Interviewer: The target is antibiotic biosynthesis monooxygenase from Variovorax: MIAVLGHIEVDPRAAERLRQLGMVLECATRAEPGCRHYAIGFDAQVAGRAWLSELWDDDGALQAHFETPHMKEFRACLAALPGLAVDATRYRVEAGEVLVRRGHRT

The starting binder is a nanobody, numbered sequentially along its chain: EVQLVESGGGLVQPGGSLRLSCTASGMIDYGSAMGWYRQAPGNQRELAATIASDGITIYADSVKGRFTISRDKNTVYLQMNSLKPEDTAVYYCHLRVVGLFWPLYDYWGQGTQVTVSS

This is the structural model for those sequences.
């Protein structure tokens, strides 16, 4: 399994556009083969900071994700945003264990 | 190697106009934006205008309605109208590329002086 953790930062005046771009990207990415988890969360205190939380079956699934039309479009729109910074780290994970599960369905 | 070649700066009277141009050499494909940043003496470099490869534009509030950015492939233009003394700065061409696996590449021109003086 491959985990990706990181963040995207933009100037606060571009935060709403980042949010809108992120919503479109989340929807398309969650439908990809080998996507186990994909979320873009926004920092509660820092406008223009978005957190990346991703889990993929393997490196092949993650590589295919970067080559999708929706990722190409996201990068094209993102490049114009002022103050853009991206930090992301890939983690090779052999296994995961559920610490707690709270819900009616699994 | 990516290189940026700027032109079009100079001295103008208040209310005057200038047109800046910048050409990027090299392979610039999808996921890029070109634009202009400016730096007045004693200040930090700030955005003036940027345009993505899909034509979406962003302007600083201080230049909206007076500056127009446009792009033809790898050449970006900044039409600066109704110039004010506070527009006096060095204007830097900027290219941002978002690579396939998220590396950001920033390229800067040498800067061109714009002076608005009565």
């Amino acid at each position: 399994m491959i985990a990706v953790l990181g963040h995207i930062e933009v100037d606060p005046r571009a935060a709403e556009r980042l949010r809108q771009l992120g919503m479109v990207l989340e929807c398309a990415t969650r439908a990809e083969p080998g996507c186990r988890h994909y979320a873009i969360g926004f920092d509660a205190q820092v406008a223009g900071r978005a957190w990346l939380s991703e889990l993929w079956d393997d490196d092949g699934a993650l590589q295919a994700h970067f080559e999708t039309p929706h990722m190409k479009e996201f990068r094209a729109c993102l490049a114009a945003l002022p103050g853009l910074a991206v930090d992301a780290t890939r983690y090779r994970v052999e296994a995961g264990e559920v610490l707690v599960r709270r819900g009616h369905r699994t | 190697e990516v290189q940026l070649v700027e032109s079009g700066g100079g001295l103008v009277q208040p209310g005057g106009s200038l047109r800046l141009s910048c050409t990027a050499s090299g392979m610039i494909d999808y996921g890029s934006a070109m634009g202009w940043y400016r730096q007045a003496p004693g200040n930090q470099r700030e955005l003036a205008a940027t345009i993505a490869s899909d034509g979406i534009t962003i302007y600083a509030d201080s230049v909206k309605g007076r500056f127009t950015i446009s792009r033809d492939k790898n050449t970006v233009y900044l039409q600066m109208n109704s110039l004010k003394p506070e527009d006096t700065a060095v204007y830097y061409c900027h290219l941002r590329v978002v690579g396939l696996f998220w590396p950001l590449y920033d390229y800067w021109g040498q800067g061109t002086q714009v002076t608005v003086s009565s």

Designer: The structures and changes in binding described here are all computed, not measured.

Interviewer: What happens on changing the binder's leucine 104 to valine?

Designer: It is predicted to bind more weakly. Leu104, in CDR3, rests against the target's Leu84 and Ala85. Valine is shorter and may not reach as well, but its placement is too uncertain to tell. The starting design remains the current lead.

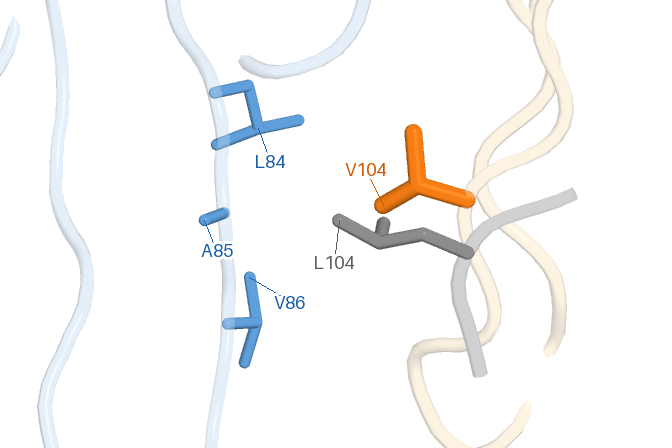
Leucine 104 to valine near the target's Leu84, Ala85 and Val86, with the old side chain gray, the new one orange and target residues blue. Each close-up shows one of several predicted models, with close polar atoms joined by dashes; the description keeps to bonds found in a majority of the models.

Interviewer: And tryptophan 102 to tyrosine, also in CDR3?

Designer: That edit is predicted to improve binding. Both rings nestle among the target's Phe66, Met71, Phe74, Leu78 and Val86. The smaller aromatic may fit this hydrophobic pocket more comfortably, though the unchanged contacts don't show why. This becomes the current lead.

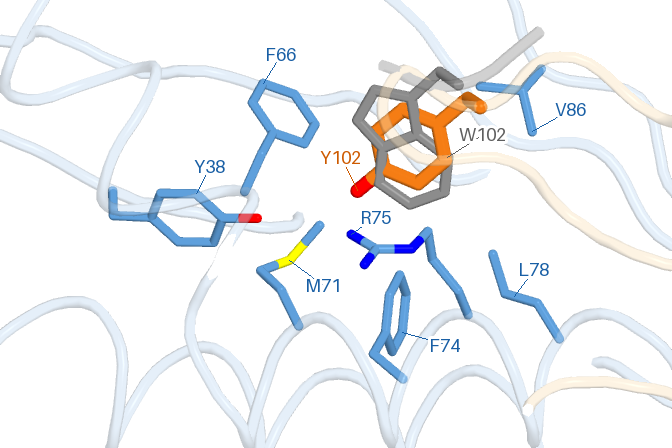
Tryptophan 102 to tyrosine among the target's Phe66, Met71, Phe74, Leu78 and Val86.

Interviewer: What about leucine 100 to alanine with leucine 104 to glycine?

Designer: The design is predicted to bind much more weakly. In the current lead, Leu100 touches the target's Phe66 and makes a backbone hydrogen bond to Arg75, while Leu104 covers the target's Leu84. Stripping both CDR3 side chains plausibly removes hydrophobic support, but there is no reliable complex to inspect. Neither edit stays.

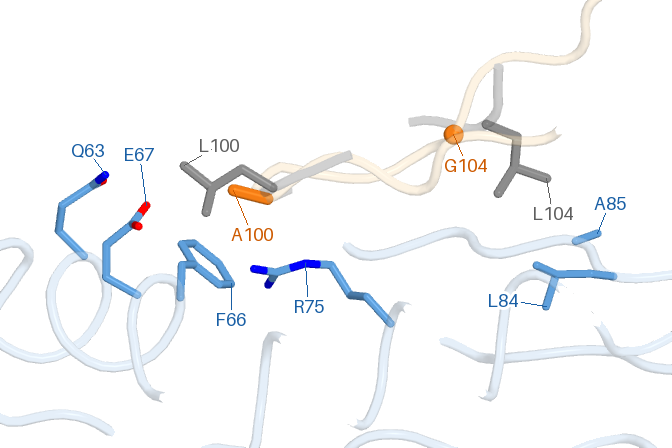
Leucine 100 to alanine and leucine 104 to glycine, with the target's Phe66, Arg75 and Leu84.

Interviewer: In CDR2, how does serine 53 to isoleucine fare with isoleucine 58 to valine?

Designer: Together they are predicted to impair binding, so both are dropped. Position 53 only grazes the target's Ala76 with either side chain. Ile58 lies against the target's Leu81 and Pro82, whereas valine reaches only Pro82. That lost reach could be the cost, although the edits aren't separated.

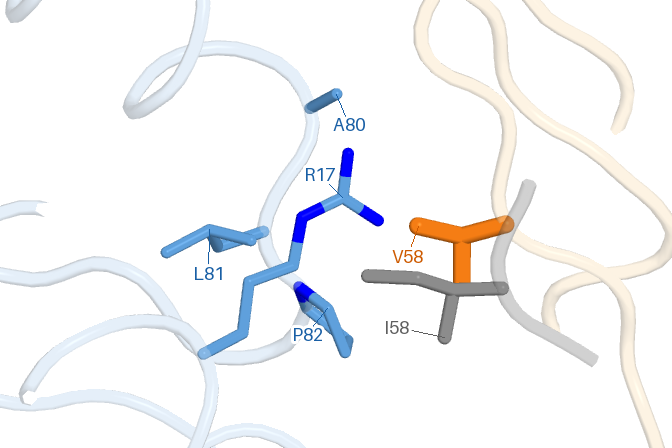
Isoleucine 58 to valine beside the target's Leu81 and Pro82.

Interviewer: Take aspartate 54 to asparagine, plus leucine 104 to phenylalanine.

Designer: This pair is predicted to bind more weakly, and the current lead stands. Asp54, in CDR2, forms a salt bridge with the target's Arg17 but sits near its negative Glu73. Asparagine gives up the bridge, hydrogen-bonds to Glu73 and touches Ala76. Phe104 keeps the target's Leu84 and adds Ala85. Elsewhere, the binder's Tyr30 gains a backbone hydrogen bond to the target's Arg75, while Ile58 loses the target's Pro82. The losses may outweigh the gains.

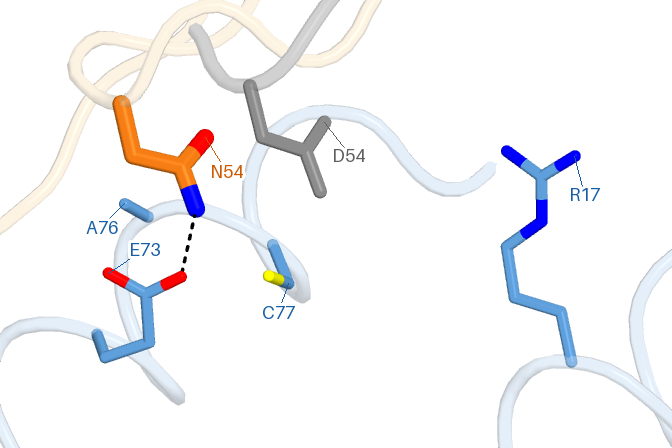
Aspartate 54 to asparagine near the target's Arg17, Glu73 and Ala76.

Interviewer: Next is threonine 50 to alanine with leucine 104 to tyrosine.

Designer: They are predicted to impair binding severely and are not kept. Thr50, in CDR2, meets the target's Ala80, and Leu104 meets its Leu84. Alanine might leave a gap and tyrosine might crowd its neighbours, but the modelled arrangement is too doubtful to confirm either.

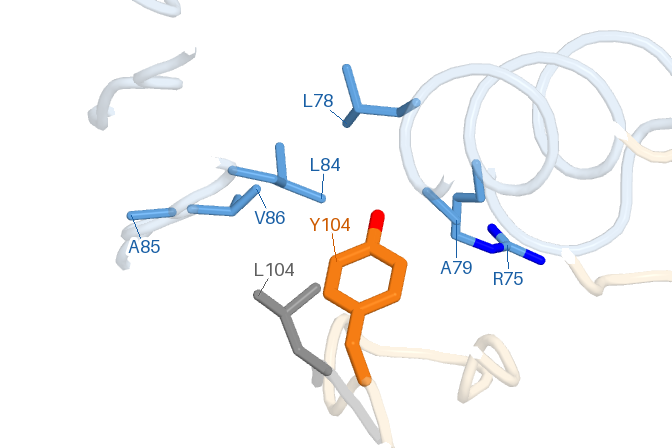
Leucine 104 to tyrosine near the target's Leu84, Ala85 and Val86.

Interviewer: What comes of serine 32 to arginine and glycine 99 to aspartate?

Designer: The result is predicted to bind far more weakly, so the current lead is unchanged. Ser32, in CDR1, brushes the target's Ala76 and Ala79, and Gly99, in CDR3, brushes its Arg75. Large or charged groups may lack room against this helix, though the new contacts can't be established.

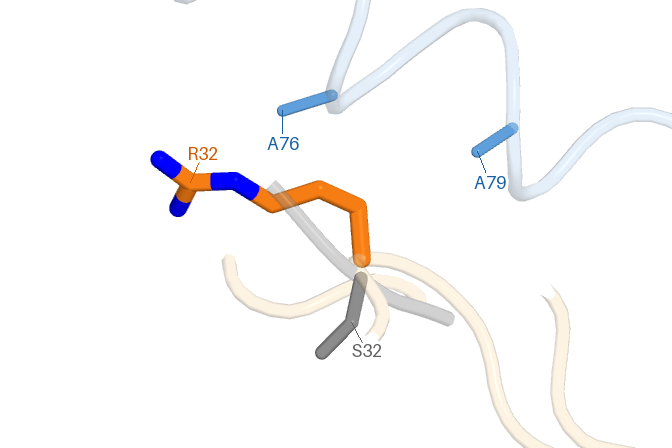
Serine 32 to arginine by the target's Ala76 and Ala79.

Interviewer: And serine 32 to glutamate with glycine 99 to serine?

Designer: These too are predicted to impair binding greatly, again without a dependable placement, and are discarded. Opposite charges at binder position 32 fare alike, which could point to bulk beside the target's alanines. But both designs also replace Gly99, whose flexibility CDR3 may need.

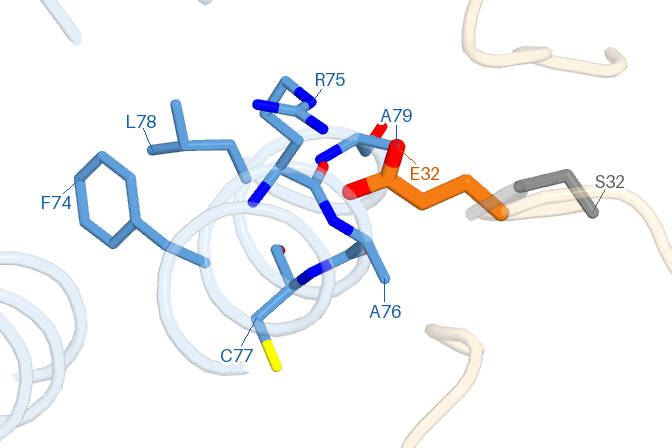
Serine 32 to glutamate, laid onto the earlier design's pose, near the target's Ala76 and Ala79.

Interviewer: How about serine 53 to glycine with tyrosine 102 to histidine?

Designer: That design is predicted to bind much more weakly and is set aside. Ser53 has just a glancing contact with the target's Ala76, while Tyr102 fills the pocket around its Phe66 and Phe74. I suspect the smaller, more polar histidine suits that greasy site poorly, but the structure is uncertain and glycine could also loosen CDR2.

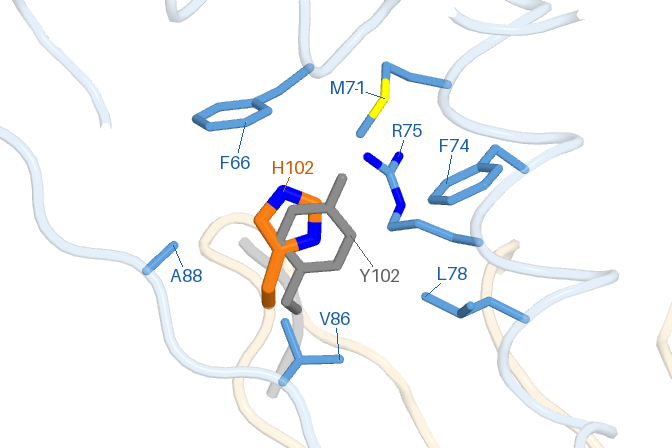
Tyrosine 102 to histidine amid the target's Phe66, Met71, Phe74, Leu78 and Val86.

Interviewer: What does glycine 31 to leucine do?

Designer: It is predicted to impair binding sharply, leaving the current lead in place. Gly31, in CDR1, skims the target's Ala76 and Ala79. No trustworthy arrangement emerges with leucine, so the contacts offer no explanation.

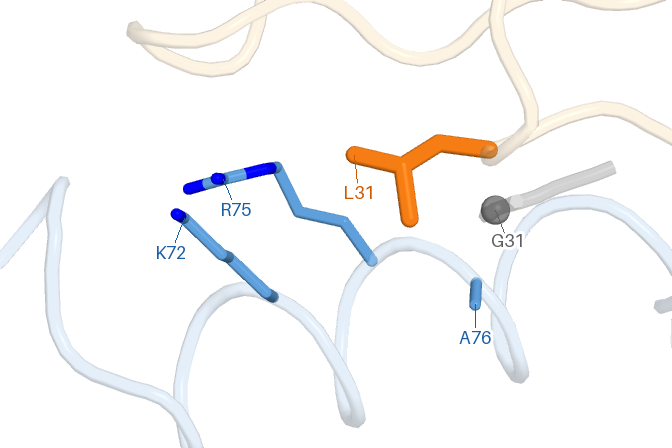
Glycine 31 to leucine near the target's Lys72, Arg75 and Ala76.

Interviewer: Now isoleucine 56 to glycine, together with proline 103 to glutamate?

Designer: This design is predicted to bind much more tightly and becomes the current lead. In CDR2, Ile56 leans on the target's Arg17, a contact that glycine gives up. Position 103, in CDR3, has no lasting contact before or after. Elsewhere, the binder's Ile58 picks up the target's Arg13, and Tyr102 picks up its Arg75, while Leu100 loses its backbone hydrogen bond to Arg75. Perhaps the loops settle better with freer backbones, but neither edit can be credited alone.

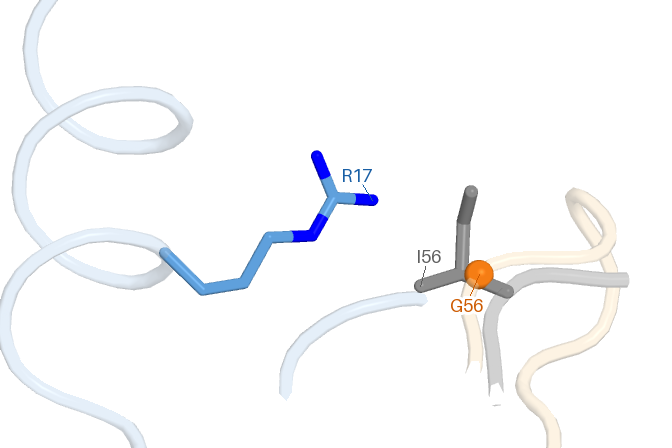
Isoleucine 56 to glycine beside the target's Arg17.

Interviewer: What about leucine 100 to lysine?

Designer: Binding is predicted to stay about the same, so leucine is retained. Both side chains lie along the target's Phe66 and Glu67. Lysine adds a salt bridge to Glu67 and restores the backbone hydrogen bond to Arg75, but the binder's Ile58 loses the target's Arg13. An exposed salt bridge may barely repay the cost of shedding water.

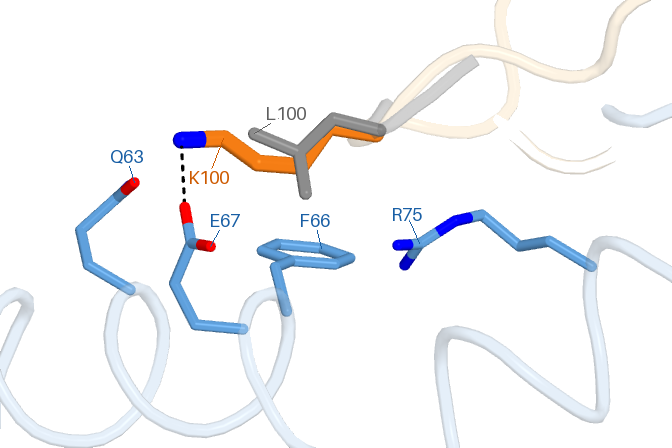
Leucine 100 to lysine with the target's Phe66, Glu67 and Arg75.

Interviewer: And tyrosine 102 to asparagine with leucine 104 to isoleucine?

Designer: The pair is predicted to bind far more weakly and is rejected. Where tyrosine sits snugly, asparagine only grazes the target's Phe66, Met71, Arg75 and Val86, and loses Phe74 and Leu78. Ile104 extends from the target's Leu84 to Ala85 and Val86. The binder's Arg96 and Leu100 gain hydrogen bonds, while Ile58 loses the target's Arg13. The emptied pocket seems the likeliest cause.

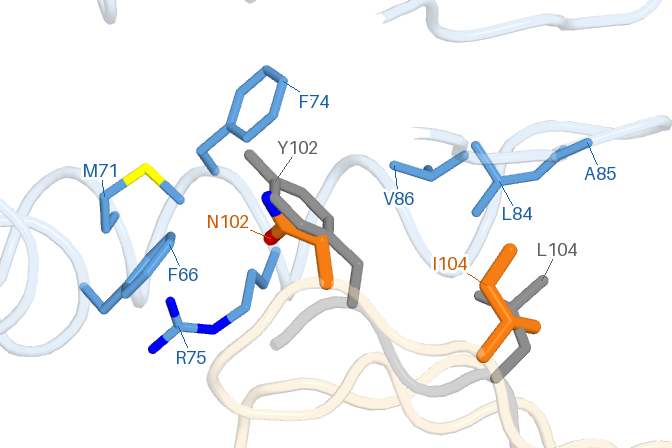
Tyrosine 102 to asparagine and leucine 104 to isoleucine, with the target's Phe66, Phe74, Leu84 and Val86.

Interviewer: Consider isoleucine 58 to glutamate with phenylalanine 101 to tyrosine.

Designer: Predicted binding is essentially unchanged, and so is the current lead. Glu58 forms a salt bridge with the target's Arg13 and keeps Pro82, but loses Leu81. Tyr101, in CDR3, still touches the target's Phe66 and adds a hydrogen bond to Gln63. Meanwhile, the binder's Leu47 and Thr50 lose the target's Pro82 and Ala80, respectively. Polar gains and packing losses may cancel.

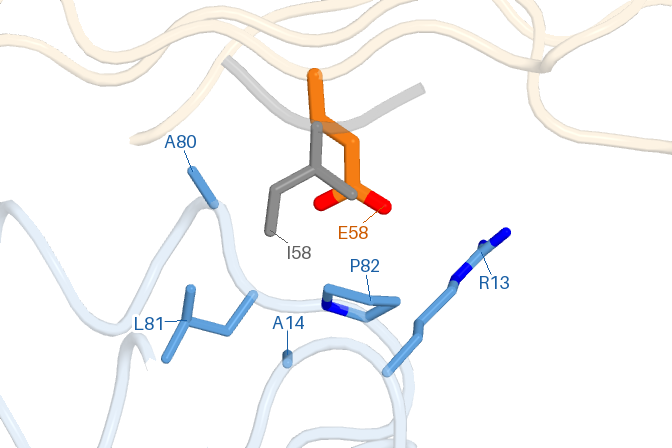
Isoleucine 58 to glutamate near the target's Arg13, Leu81 and Pro82.

Interviewer: What happens with glycine 31 to leucine and leucine 100 to methionine?

Designer: The combination is predicted to improve binding, making it the current lead. Leu31 sits against the target's Ala76, which glycine only brushes. Met100 keeps the target's Phe66 and Glu67 and regains the backbone hydrogen bond to Arg75. The binder's Arg96 also hydrogen-bonds to the backbone of the target's Leu81. Leu31 alone fares badly in the earlier design, so its effect may depend on flexible methionine or on the edits at 56 and 103.

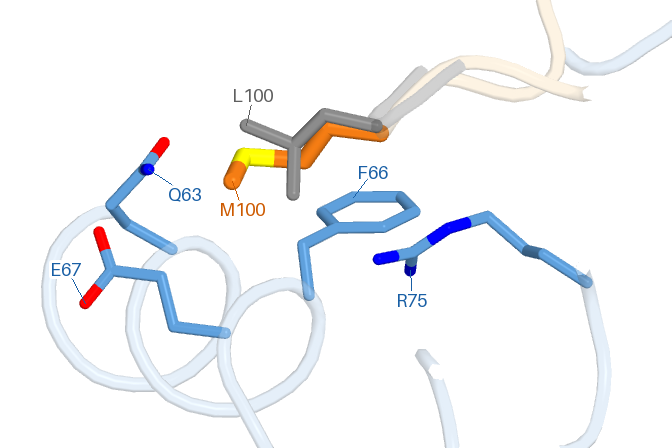
Leucine 100 to methionine alongside the target's Phe66, Glu67 and Arg75.

Interviewer: How does isoleucine 58 to arginine fare?

Designer: It is predicted to impair binding greatly, so isoleucine stays. Arg58 keeps the target's Pro82 but loses Arg13 and Leu81. The binder's Leu47 slips off Pro82, and Arg96 loses its hold on the target's Leu81 and Leu84. Repulsion from the target's Arg13 is plausible, and would fit glutamate being tolerated here.

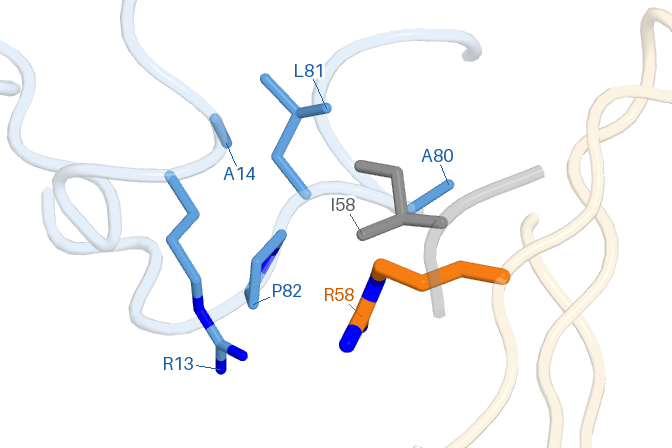
Isoleucine 58 to arginine near the target's Arg13, Leu81 and Pro82.

Interviewer: And aspartate 54 to arginine with isoleucine 58 to lysine?

Designer: That design is predicted to bind much more weakly, and neither edit is kept. It removes Asp54's salt bridge to the target's Arg17 and replaces Ile58 beside the target's Arg13. Positive charges facing these arginines probably repel, though the binder's position is too uncertain to show it.

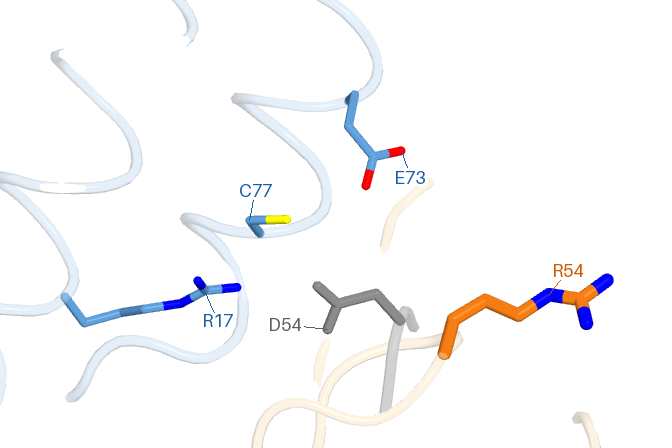
Aspartate 54 to arginine, laid onto the earlier design's pose, near the target's Arg17 and Glu73.

Interviewer: Which design comes out best overall?

Designer: The current lead, which is predicted to bind much more tightly than the start, with a confidently modelled interface. It carries glycine 31 to leucine, isoleucine 56 to glycine, leucine 100 to methionine, tryptophan 102 to tyrosine and proline 103 to glutamate.

Its sequence is: EVQLVESGGGLVQPGGSLRLSCTASGMIDYLSAMGWYRQAPGNQRELAATIASDGGTIYADSVKGRFTISRDKNTVYLQMNSLKPEDTAVYYCHLRVVGMFYELYDYWGQGTQVTVSS

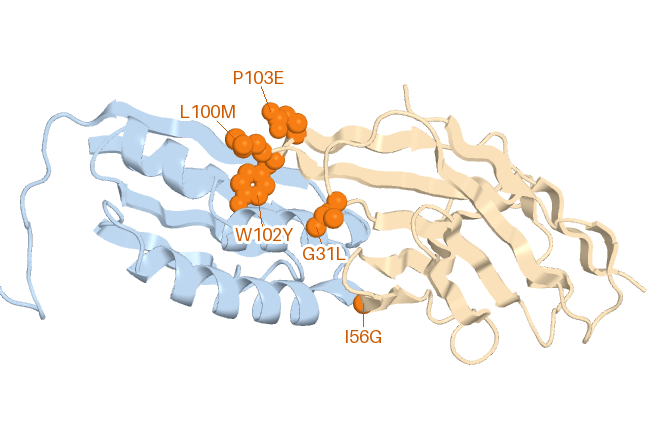
The whole final complex, with the target pale blue, the binder pale orange and side chains that differ from the start as orange spheres.

Interviewer: So what does this target want from a binder?

Designer: The predictions favor an aromatic side chain at binder position 102, tyrosine over tryptophan, in the pocket formed by the target's Phe66, Met71, Phe74, Leu78 and Val86. Around it, they favor a long side chain at 100 and a ring at 101 against the target's Phe66, and leucine at 104 against its Leu84. The binder's Ala33, Thr50, Arg96 and Val98 cover the target around Ala79 and Ala80, although their individual worth is untested.

In CDR2, the predictions favor Asp54 facing the target's Arg17 and Ile58 spanning its Arg13, Leu81 and Pro82. Gly56 with Glu103, and Leu31 with Met100, are favored as pairs.

They argue against positive charge at 58 and probably 54, smaller polar residues at 102, shortening 104, and enlarging 32 and 99 together. An added salt bridge or hydrogen bond brings little predicted benefit when close packing is lost in exchange.